Antibody Fv binding to a Sarcocystidae dynein light chain

The target is dynein light chain from Sarcocystidae, possibly a single domain of it: MSLAKPVVRQADMDPAEVDFFINEATQALEICSTEQAVATYLKQQIQKRAEGAGGSTAWHVIVGRNFASNLTHETDHYLYFYIGQTGFLVWRTP

The starting Fv, with its heavy (H:) and light (L:) chains numbered sequentially and target residues left unprefixed, is: VH: QVQLQQSGPELEKPGASVKISCKASGYTIADHYMNWVKQSHGKSLEWIGLIKESIEFISYNQKFRGKATLTVDKSSSTAYMDLLSLTSEDSAVYFCARSDKLTSALDYWGSGTPVTVSS VL: DIELTQSPAIMSASPGEKVTMTCSASSSVSSVHWYQQKSGTSPKRWIYDTSNLASGVPGRFSGSGSGNSYSLTISSVEAEDDATYYCQQTHKLPLTFGSGTKVEIK

Predicted complex (target, then binder):
């Protein structure tokens, strides 16, 4: 399957985490049929990774096509990207 | 065999621009973070920024915003760094270096490109 | 930015001596990497993820540490170890290097 190229719009995040989130979002789009299911899947994978590393699990995910946001996040824990026309916004709070 | 082959030494005048190349072989350049590092004589290494073409991600050290521009041409397997509005402070050796996917350590380095700015 | 402070800046050693250099981070990091640079050459990956030796690195080198405090030890220095050693963190952007420890072999 030829998936649309991921495009990072804005990032305040470690490169390794950027790679992880994009890979999981790509997989979510392959196996989930709704934007809600994609968001749920991605949040679950992110929280599982965070728990295994002993970090915060207060992660949040928005998935959709046409949205704007204004939010406060922890430094180094914000990622906004697209895969095709699907936008992803991921961030962490204390 | 992974190799990073950098362009040769540059001698430029203040106010000029220079474009340094870093040709990658032995792997797919677009799929790894490519870093650029500045080393001034007698000084430590300074990270300039990184680029990963496959996800269109570029991150710059704040100190080098407006000074450096990073690009990748995947068809020629070459990373580039443009240095703008050169001053004597830009005289240094510039390295490209690849991030290892597993550890993020810089596992392969180019030979370095000396840039000398004089009038 | 996470500052990495290396100590000492310069050290001299005779062949066979044990040397230890340190890398202190201004905030906790998950690991550090070490690079060896000989005069006029590119840095080489030497130790990654705190304690793993890169391919071809002699067994007399070791790395240890956690959190804010890391070290590189050479159990019995040899003439070829004359170089500058840099630590680096890749935990948070911007990526940062220590100022280096120059090891001079007498």
């Amino acid at each position: 399957m030829s998936l649309a190229k991921p495009v990072v719009r804005q990032a305040d995040m470690d490169p390794a985490e950027v790679d992880f989130f994009i890979n999981e979002a790509t997989q979510a789009l392959e196996i989930c049929s709704t934007e809600q299911a994609v968001a749920t899947y991605l949040k679950q994978q992110i929280q599982k990774r965070a728990e295994g590393a002993g970090g915060s699990t207060a992660w949040h995910v928005i998935v959709g096509r046409n949205f704007a946001s204004n939010l406060t996040h922890e430094t180094d824990h914000y990622l906004y990207f697209y895969i095709g026309q699907t936008g992803f916004l991921v961030w962490r709070t204390p | 065999q992974v190799q990073l082959q950098q362009s040769g030494p540059e001698l430029e005048k203040p106010g000029a621009s220079v474009k340094i190349s870093c040709k990658a072989s032995g792997y797919t350049i677009a799929d790894h973070y490519m870093n650029w590092v500045k080393q001034s004589h007698g000084k430590s290494l300074e990270w300039i920024g990184l680029i990963k073409e496959s996800i269109e991600f570029i991150s710059y050290n704040q100190k080098f915003r407006g000074k450096a521009t990073l690009t990748v041409d995947k068809s020629s397997s070459t990373a580039y760094m443009d240095l703008l509005s050169l001053t004597s402070e830009d005289s240094a050796v510039y390295f490209c270096a690849r991030s290892d996917k597993l550890t993020s350590a810089l596992d392969y380095w180019g030979s370095g490109t000396p840039v000398t700015v004089s009038s | 930015d996470i500052e990495l402070t290396q100590s000492p800046a310069i050290m001299s050693a005779s062949p066979g001596e044990k040397v230890t250099m340190t890398c202190s981070a201004s905030s906790s990091v998950s690991s550090v990497h070490w690079y060896q640079q000989k005069s006029g050459t590119s840095p080489k990956r030497w130790i990654y993820d705190t304690s793993n030796l890169a391919s071809g690195v002699p067994g007399r080198f070791s790395g240890s540490g956690s959190g804010n405090s890391y070290s590189l030890t050479i159990s019995s220095v040899e003439a070829e170890d004359d170089a500058t050693y840099y630590c680096q963190q890749t935990h948070k952007l911007p990526l940062t290097f220590g100022s280096g420890t120059k090891v001079e072999i007498k």

All structures and effects on binding described here are computed, not measured.

1. The first candidate combines H:Y33→K in CDR-H1 with H:F57→I in CDR-H2, and its predicted affinity is much lower than that of the starting design. H:Y33 ordinarily lies against the helix residues P15 and D19, hydrogen bonding to the backbone of P15 and to D19, while H:F57 covers V8, A11 and V18. The candidate has no reliable pose, perhaps because neither replacement offers the broad face of an aromatic ring.

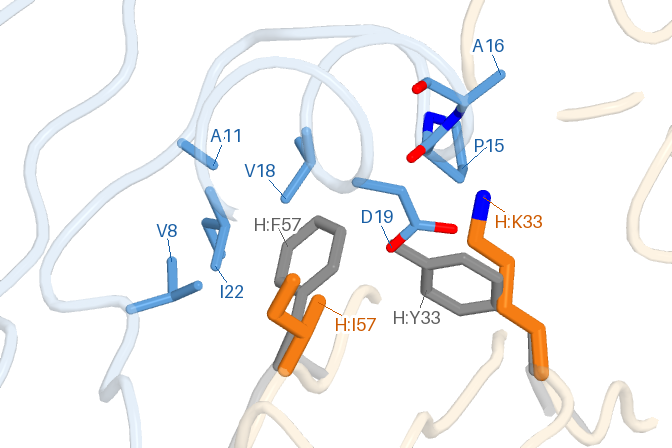
H:Y33→K and H:F57→I are laid onto the earlier pose near V8, P15, V18 and D19, with old side chains gray, new ones orange and target residues blue. Here and below, any dashes link polar atoms that lie close in one sampled model; the description keeps to bonds found in a majority of the models.

2. H:F57→L is paired with L:K92→F in CDR-L3. Predicted affinity falls far below that of the starting design. Leucine keeps position H:57 nonpolar but is smaller than the ring that spans V8, A11 and V18, and phenylalanine cannot reproduce the salt bridge from L:K92 to D76. With no dependable model of the complex, either loss could be responsible.

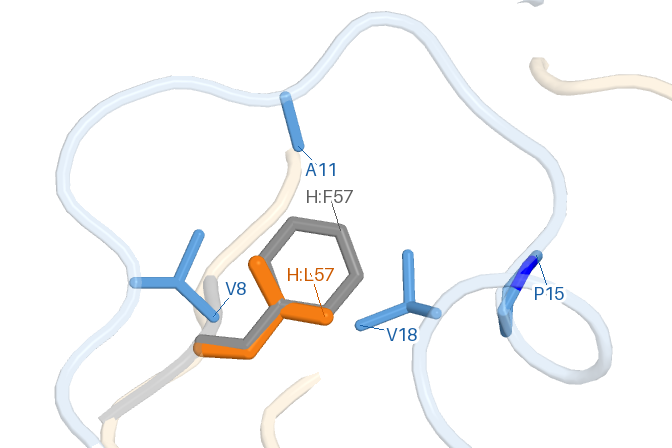
H:F57→L is superimposed on the earlier pose beside V8, A11, P15 and V18.

3. Two CDR-H2 mutations, H:I55→F and H:F57→N, give a much lower predicted affinity. In the starting design, H:I55 nestles against P6, V8 and I22 and forms a backbone hydrogen bond with the strand at V8. The new pose is uncertain, but a small polar amide at H:57 seems a poor partner for the neighboring nonpolar surface. What phenylalanine would do at H:55 on its own is unknown.

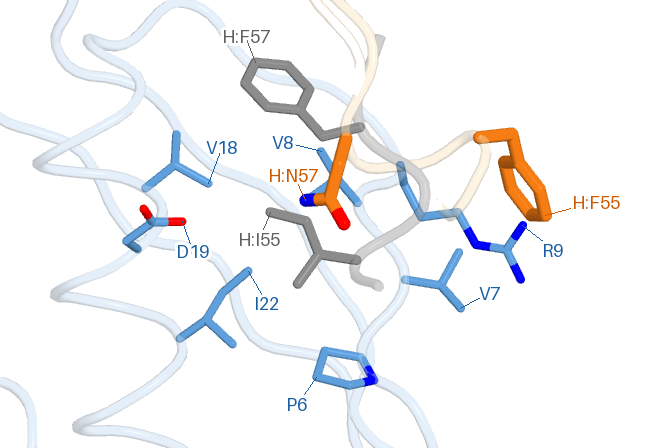
H:I55→F and H:F57→N appear on the earlier pose with P6, V8, V18 and I22.

4. With H:Y33→D and the CDR-H2 mutation H:L50→K, predicted affinity is again far lower. Both original residues rest on P15. No trustworthy pose emerges, plausibly because two charges now face the nonpolar proline ring, and the aspartate could also repel D19, the former hydrogen-bond partner of H:Y33.

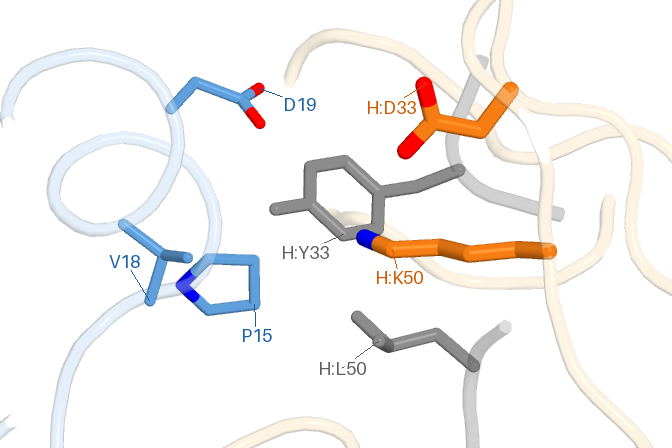
H:Y33→D and H:L50→K are shown with P15, V18 and D19.

5. This candidate carries H:L102→K in CDR-H3 and L:H91→R in CDR-L3. Its predicted affinity is higher, and it becomes the best design so far. Position H:102 has no persistent contact with the target before or after, and L:91 only grazes D14 in both forms. Added positive charge may suit a site rich in aspartates, but the direct contacts do not explain the gain.

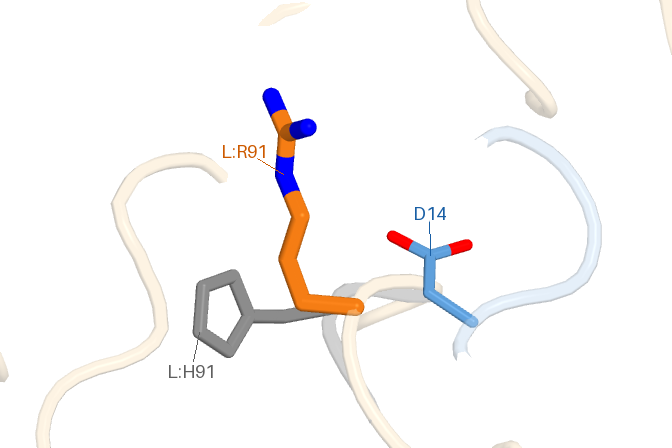
L:H91→R is shown beside D14.

6. The CDR-L3 mutations L:T90→P and L:L93→F leave predicted affinity well below that of the best design so far. Proline brushes D14 as threonine did, and phenylalanine takes over the contact with P15. Nearby, L:R91 gains a salt bridge to D14 while L:K92 loses its bridge to D76. That exchange hardly accounts for so large a drop; the rigid proline or the bulkier ring may strain the loop.

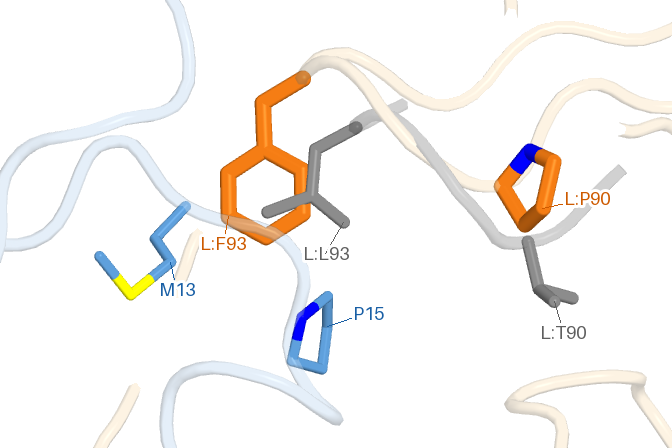
L:T90→P and L:L93→F are drawn with M13 and P15.

7. Introducing H:K52→A and H:F57→Y in CDR-H2 lowers predicted affinity sharply. Alanine cannot maintain the salt bridge from H:K52 to D19, and tyrosine adds a hydroxyl to the ring that sits on V8, A11 and V18. The complex cannot be placed with confidence, and the paired mutations leave open whether that hydroxyl alone would be tolerated.

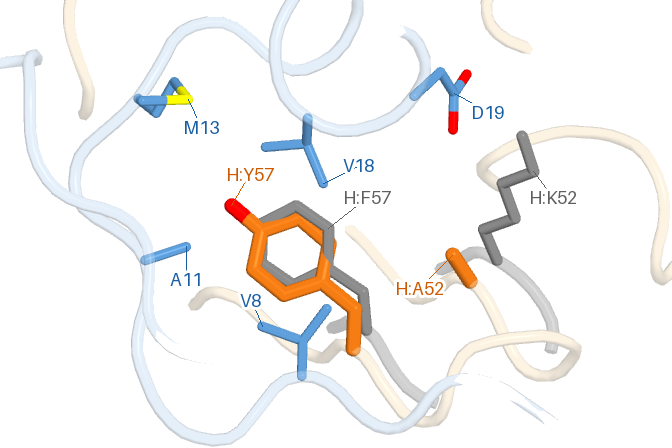
H:K52→A and H:F57→Y are shown with V8, A11, V18 and D19.

8. H:I55→Y and L:R91→Y together yield a higher predicted affinity, making this the best design so far. H:Y55 preserves the packing on P6, V8 and I22 and the backbone bond to V8, and adds a hydrogen bond to D19. Tyrosine appears well suited to a nonpolar patch with an acid at its edge. L:Y91, where arginine only skimmed D14, forms a backbone hydrogen bond with D14 and leans on H77. H:S104 in CDR-H3 and L:T90 also gain hydrogen bonds to D14, and H:S104 gains one to the backbone of A16. These additions seem to outweigh the loss of H:L50 packing on P15 and of the bonds from H:E53 to K5, though the credit cannot be divided between the mutations.

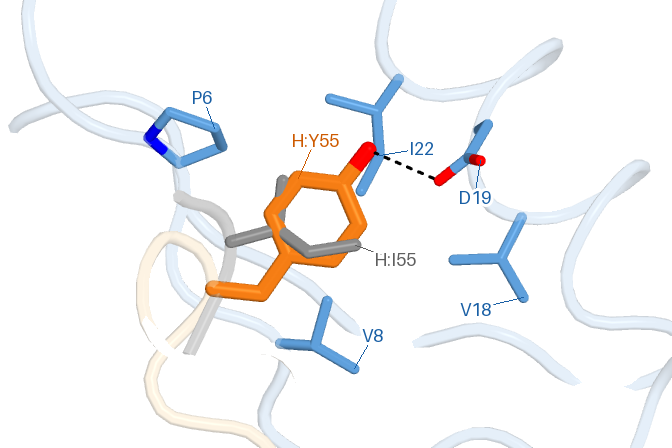
H:I55→Y is shown among P6, V8, V18, D19 and I22.

9. For H:Y55→V with L:K92→H, predicted affinity is far lower. Valine has less surface to offer P6, V8 and I22 and no hydroxyl for D19. Histidine, mostly uncharged at neutral pH, is a doubtful substitute for lysine in the salt bridge to D76. Both explanations are tentative, since the candidate has no well-defined pose.

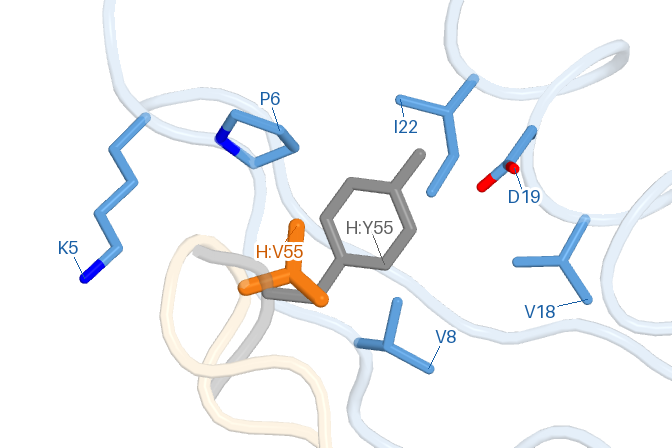
H:Y55→V is overlaid on the earlier pose near P6, V8, D19 and I22.

10. The next candidate joins H:E56→N in CDR-H2 to L:Y91→K and has a much lower predicted affinity. H:E56 pairs with K5 and lies against V7, whereas the neutral asparagine makes only glancing contacts along K5 to V8. L:K91 gives up the backbone bond to D14 and the packing on H77, and the hydrogen bonds from H:S104 and L:T90 disappear as well. H:E53 recovers its bonds to K5 and H:Y55 reaches V18, apparently too little to offset the losses around D14.

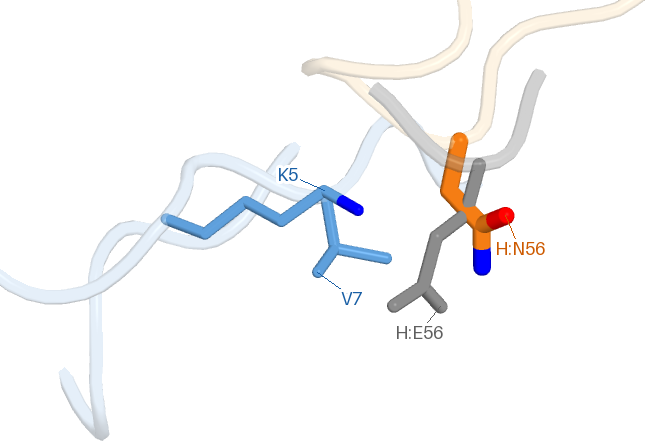
H:E56→N is drawn beside K5 and V7.

11. Predicted affinity drops steeply with H:Y55→W and H:E56→S. Tryptophan is larger than the tyrosine that fits against P6, V8 and I22, and it presents its hydrogen-bond donor in a different place, so it may miss D19. Serine has no charge with which to pair with K5. No reliable pose is available to distinguish these possibilities.

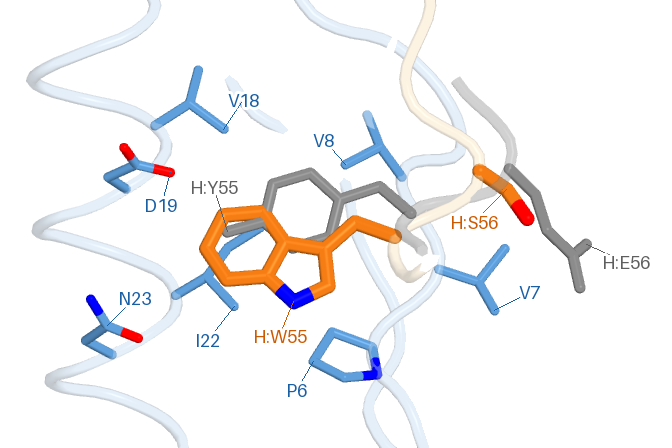
H:Y55→W and H:E56→S are shown with P6, V7, V8, D19 and I22.

12. H:Y33→W and H:K102→Q produce a higher predicted affinity, and both are carried forward in the best design so far. H:W33 retains the hydrogen bonds to D19 and the P15 backbone while extending its packing from P15 to V18. H:F57 also picks up a contact with Q10. Since H:102 merely brushes A16 as either lysine or glutamine, the larger aromatic ring is the likelier source of the gain, although it is not tested alone.

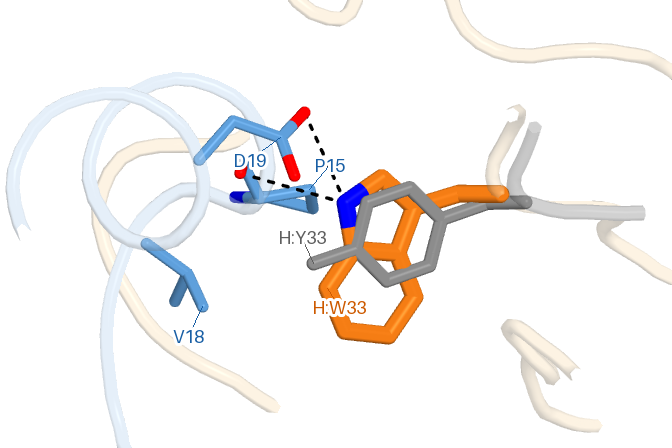
H:Y33→W is shown against P15, V18 and D19.

13. Combining H:L50→A with H:K101→R in CDR-H3 makes predicted affinity much lower. Both positions are peripheral: H:50 scarcely meets P15 in either form, and H:101 keeps a faint contact with D19 while losing one with A16. The larger changes occur in CDR-L3, where L:T90 and L:Y91 lose their hydrogen bonds to D14 and L:Y91 leaves H77. New packing of L:K92 on D76 and of L:L93 on M13 and D14 does not appear to compensate. These peripheral residues may therefore help position the loops that do bind.

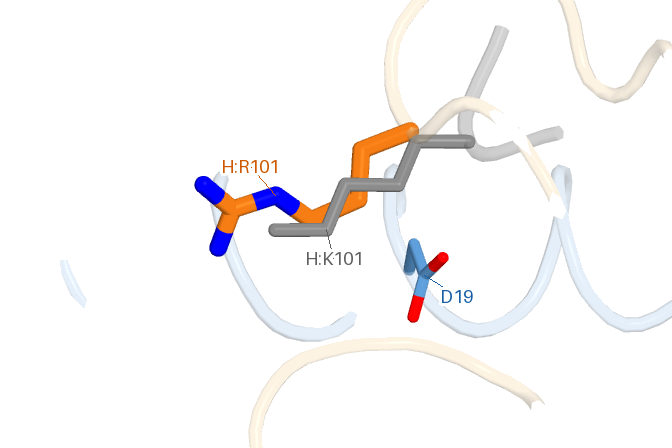
H:K101→R is drawn next to D19.

14. With H:E56→D and L:Y91→R, predicted affinity is essentially unchanged, and the best design so far stays as it is. The shorter aspartate loses the salt bridge to K5 and most of its contact with V7, but H:E53 takes up K5 instead. L:Y91, which by now also hydrogen bonds to R92 and the H77 backbone, gives way to an arginine that loses these bonds and the H77 packing. L:R91 forms a salt bridge with D76, at the price of lying near the like charge of R92. Gains and losses seem to balance. Unlike the lysine of candidate 10, this arginine keeps the backbone bond to D14, and the surrounding hydrogen bonds survive.

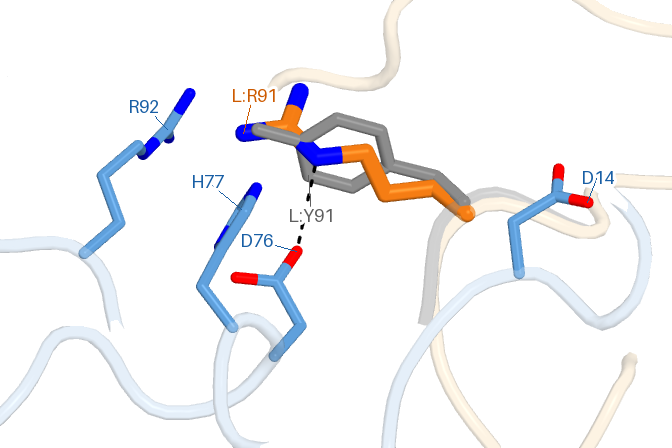
L:Y91→R is shown with D14, D76, H77 and R92.

15. A candidate bearing H:K52→G and H:S104→T has a far lower predicted affinity. Glycine removes the salt bridge to D19 and makes no lasting contact. The Fv adopts a different pose, in which H:T104 lies against K5 instead of bonding to D14 and A16 as serine did. Either the missing charge or the extra methyl group could disfavor the earlier arrangement.

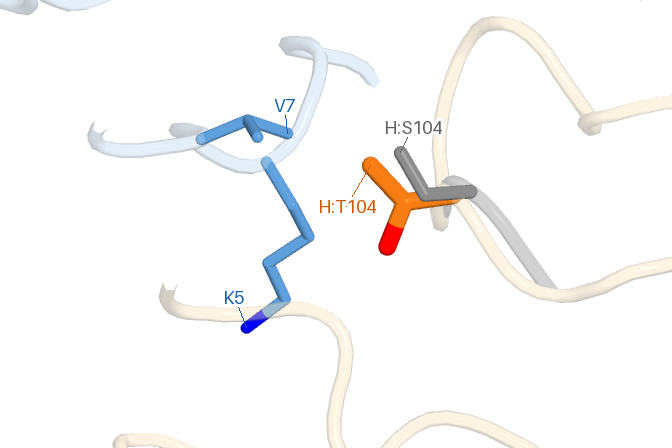
H:S104→T is shown near K5 and V7, with the old binder laid onto the new pose.

16. H:W33→H and H:Y55→I result in a much lower predicted affinity. Histidine offers a smaller, more polar ring to P15 and V18, and isoleucine cannot supply the hydrogen bond from H:55 to D19. The pose becomes unreliable. Isoleucine supports a defined complex in the starting design, which casts suspicion on the histidine or on the combination.

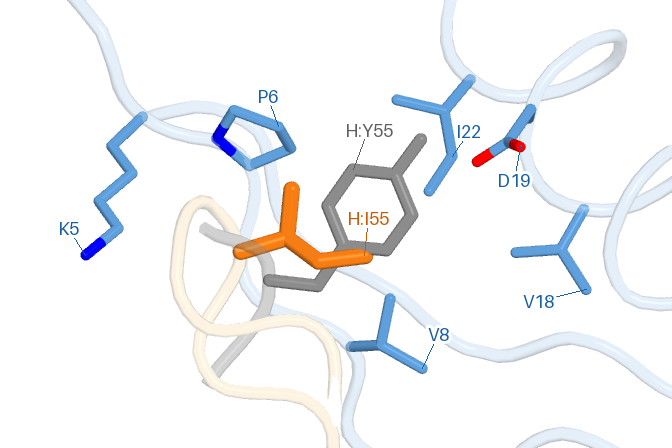
H:Y55→I is placed on the earlier pose with P6, V8, V18, D19 and I22.

17. When H:E53→G in CDR-H2 accompanies L:L95→Y in CDR-L3, predicted affinity is far lower. The original residues only graze K5 and P15, respectively, so lost contacts do not explain why no convincing pose is found. Glycine may loosen its loop, or tyrosine may crowd the space near P15.

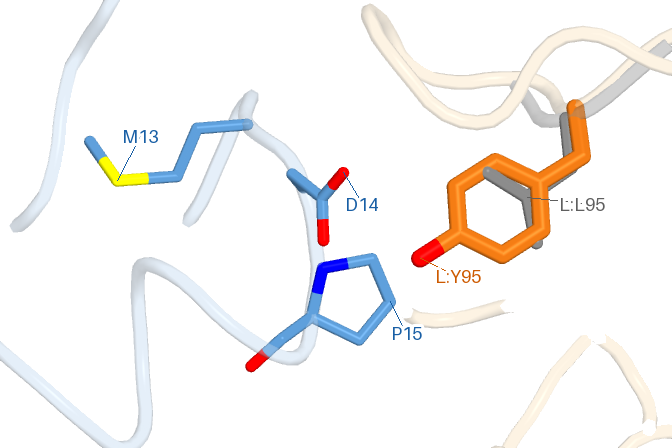
L:L95→Y is superimposed on the earlier pose near M13, D14 and P15.

18. H:K52→M with H:F57→L gives a markedly lower predicted affinity. Methionine resembles lysine in length but lacks its charge, and the salt bridge to D19 dwindles to a slight contact. Leucine touches only V8, where phenylalanine covers the strand from V8 to A11. H:K101 forms a replacement bridge to D19 and H:W33 packs on that residue, but the bonds from H:W33 to the P15 backbone and from L:Y91 to D14 are lost. Side chains of similar size or greasiness seem insufficient for this pair of positions.

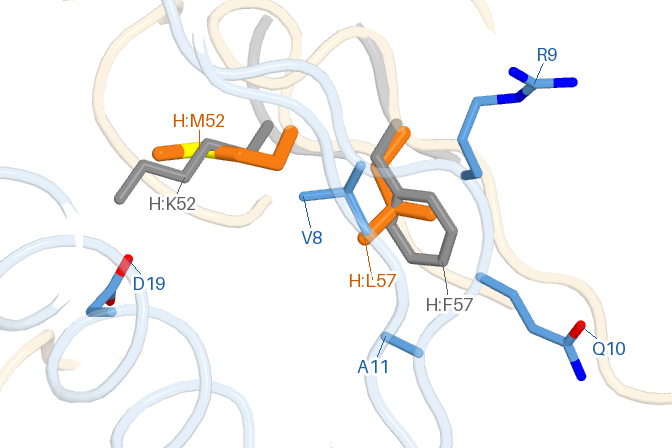
H:K52→M and H:F57→L are shown with V8, R9, Q10, A11 and D19.

The best design overall is candidate 12, which differs from the start by H:Y33→W, H:I55→Y, H:L102→Q and L:H91→Y. Its predicted affinity is much higher than that of the starting design, and its interface is modelled with confidence.

Its sequence is: VH: QVQLQQSGPELEKPGASVKISCKASGYTIADHWMNWVKQSHGKSLEWIGLIKESYEFISYNQKFRGKATLTVDKSSSTAYMDLLSLTSEDSAVYFCARSDKQTSALDYWGSGTPVTVSS VL: DIELTQSPAIMSASPGEKVTMTCSASSSVSSVHWYQQKSGTSPKRWIYDTSNLASGVPGRFSGSGSGNSYSLTISSVEAEDDATYYCQQTYKLPLTFGSGTKVEIK

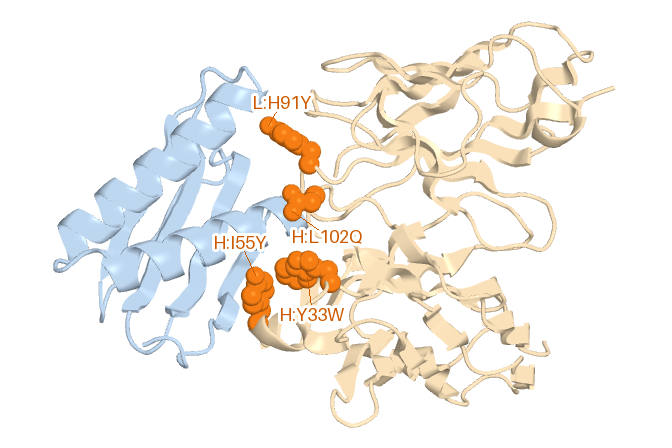
The final complex is shown with the target pale blue, the binder pale orange and the side chains that differ from the start as orange spheres.

For this target, the predictions favor three aromatic residues over the nonpolar surface of the helix and nearby strand: tryptophan at H:33 on P15 and V18, tyrosine at H:55 on P6, V8, V18 and I22, and phenylalanine at H:57 along V8 to A11. The first two also hydrogen bond to D19, which pairs with a lysine at H:52. An acidic residue at H:56 or H:53 serves K5. Around D14, the favored arrangement uses small hydroxyl side chains at H:S104 and L:T90 and a backbone bond from L:91, where tyrosine also engages H77 and R92, and arginine is comparable when paired with H:D56. Backbone bonds from H:Y55 to V8 and L:L93 to D12 complete the interface.

The predictions disfavor candidates that shrink the aromatic residues, put charges against P15, remove the charge at H:52 or disturb the bonds around D14. Even positions with little direct contact cannot be assumed free to vary. Because every candidate carries two mutations, these preferences are inferences from pairs rather than separate effects of single residues.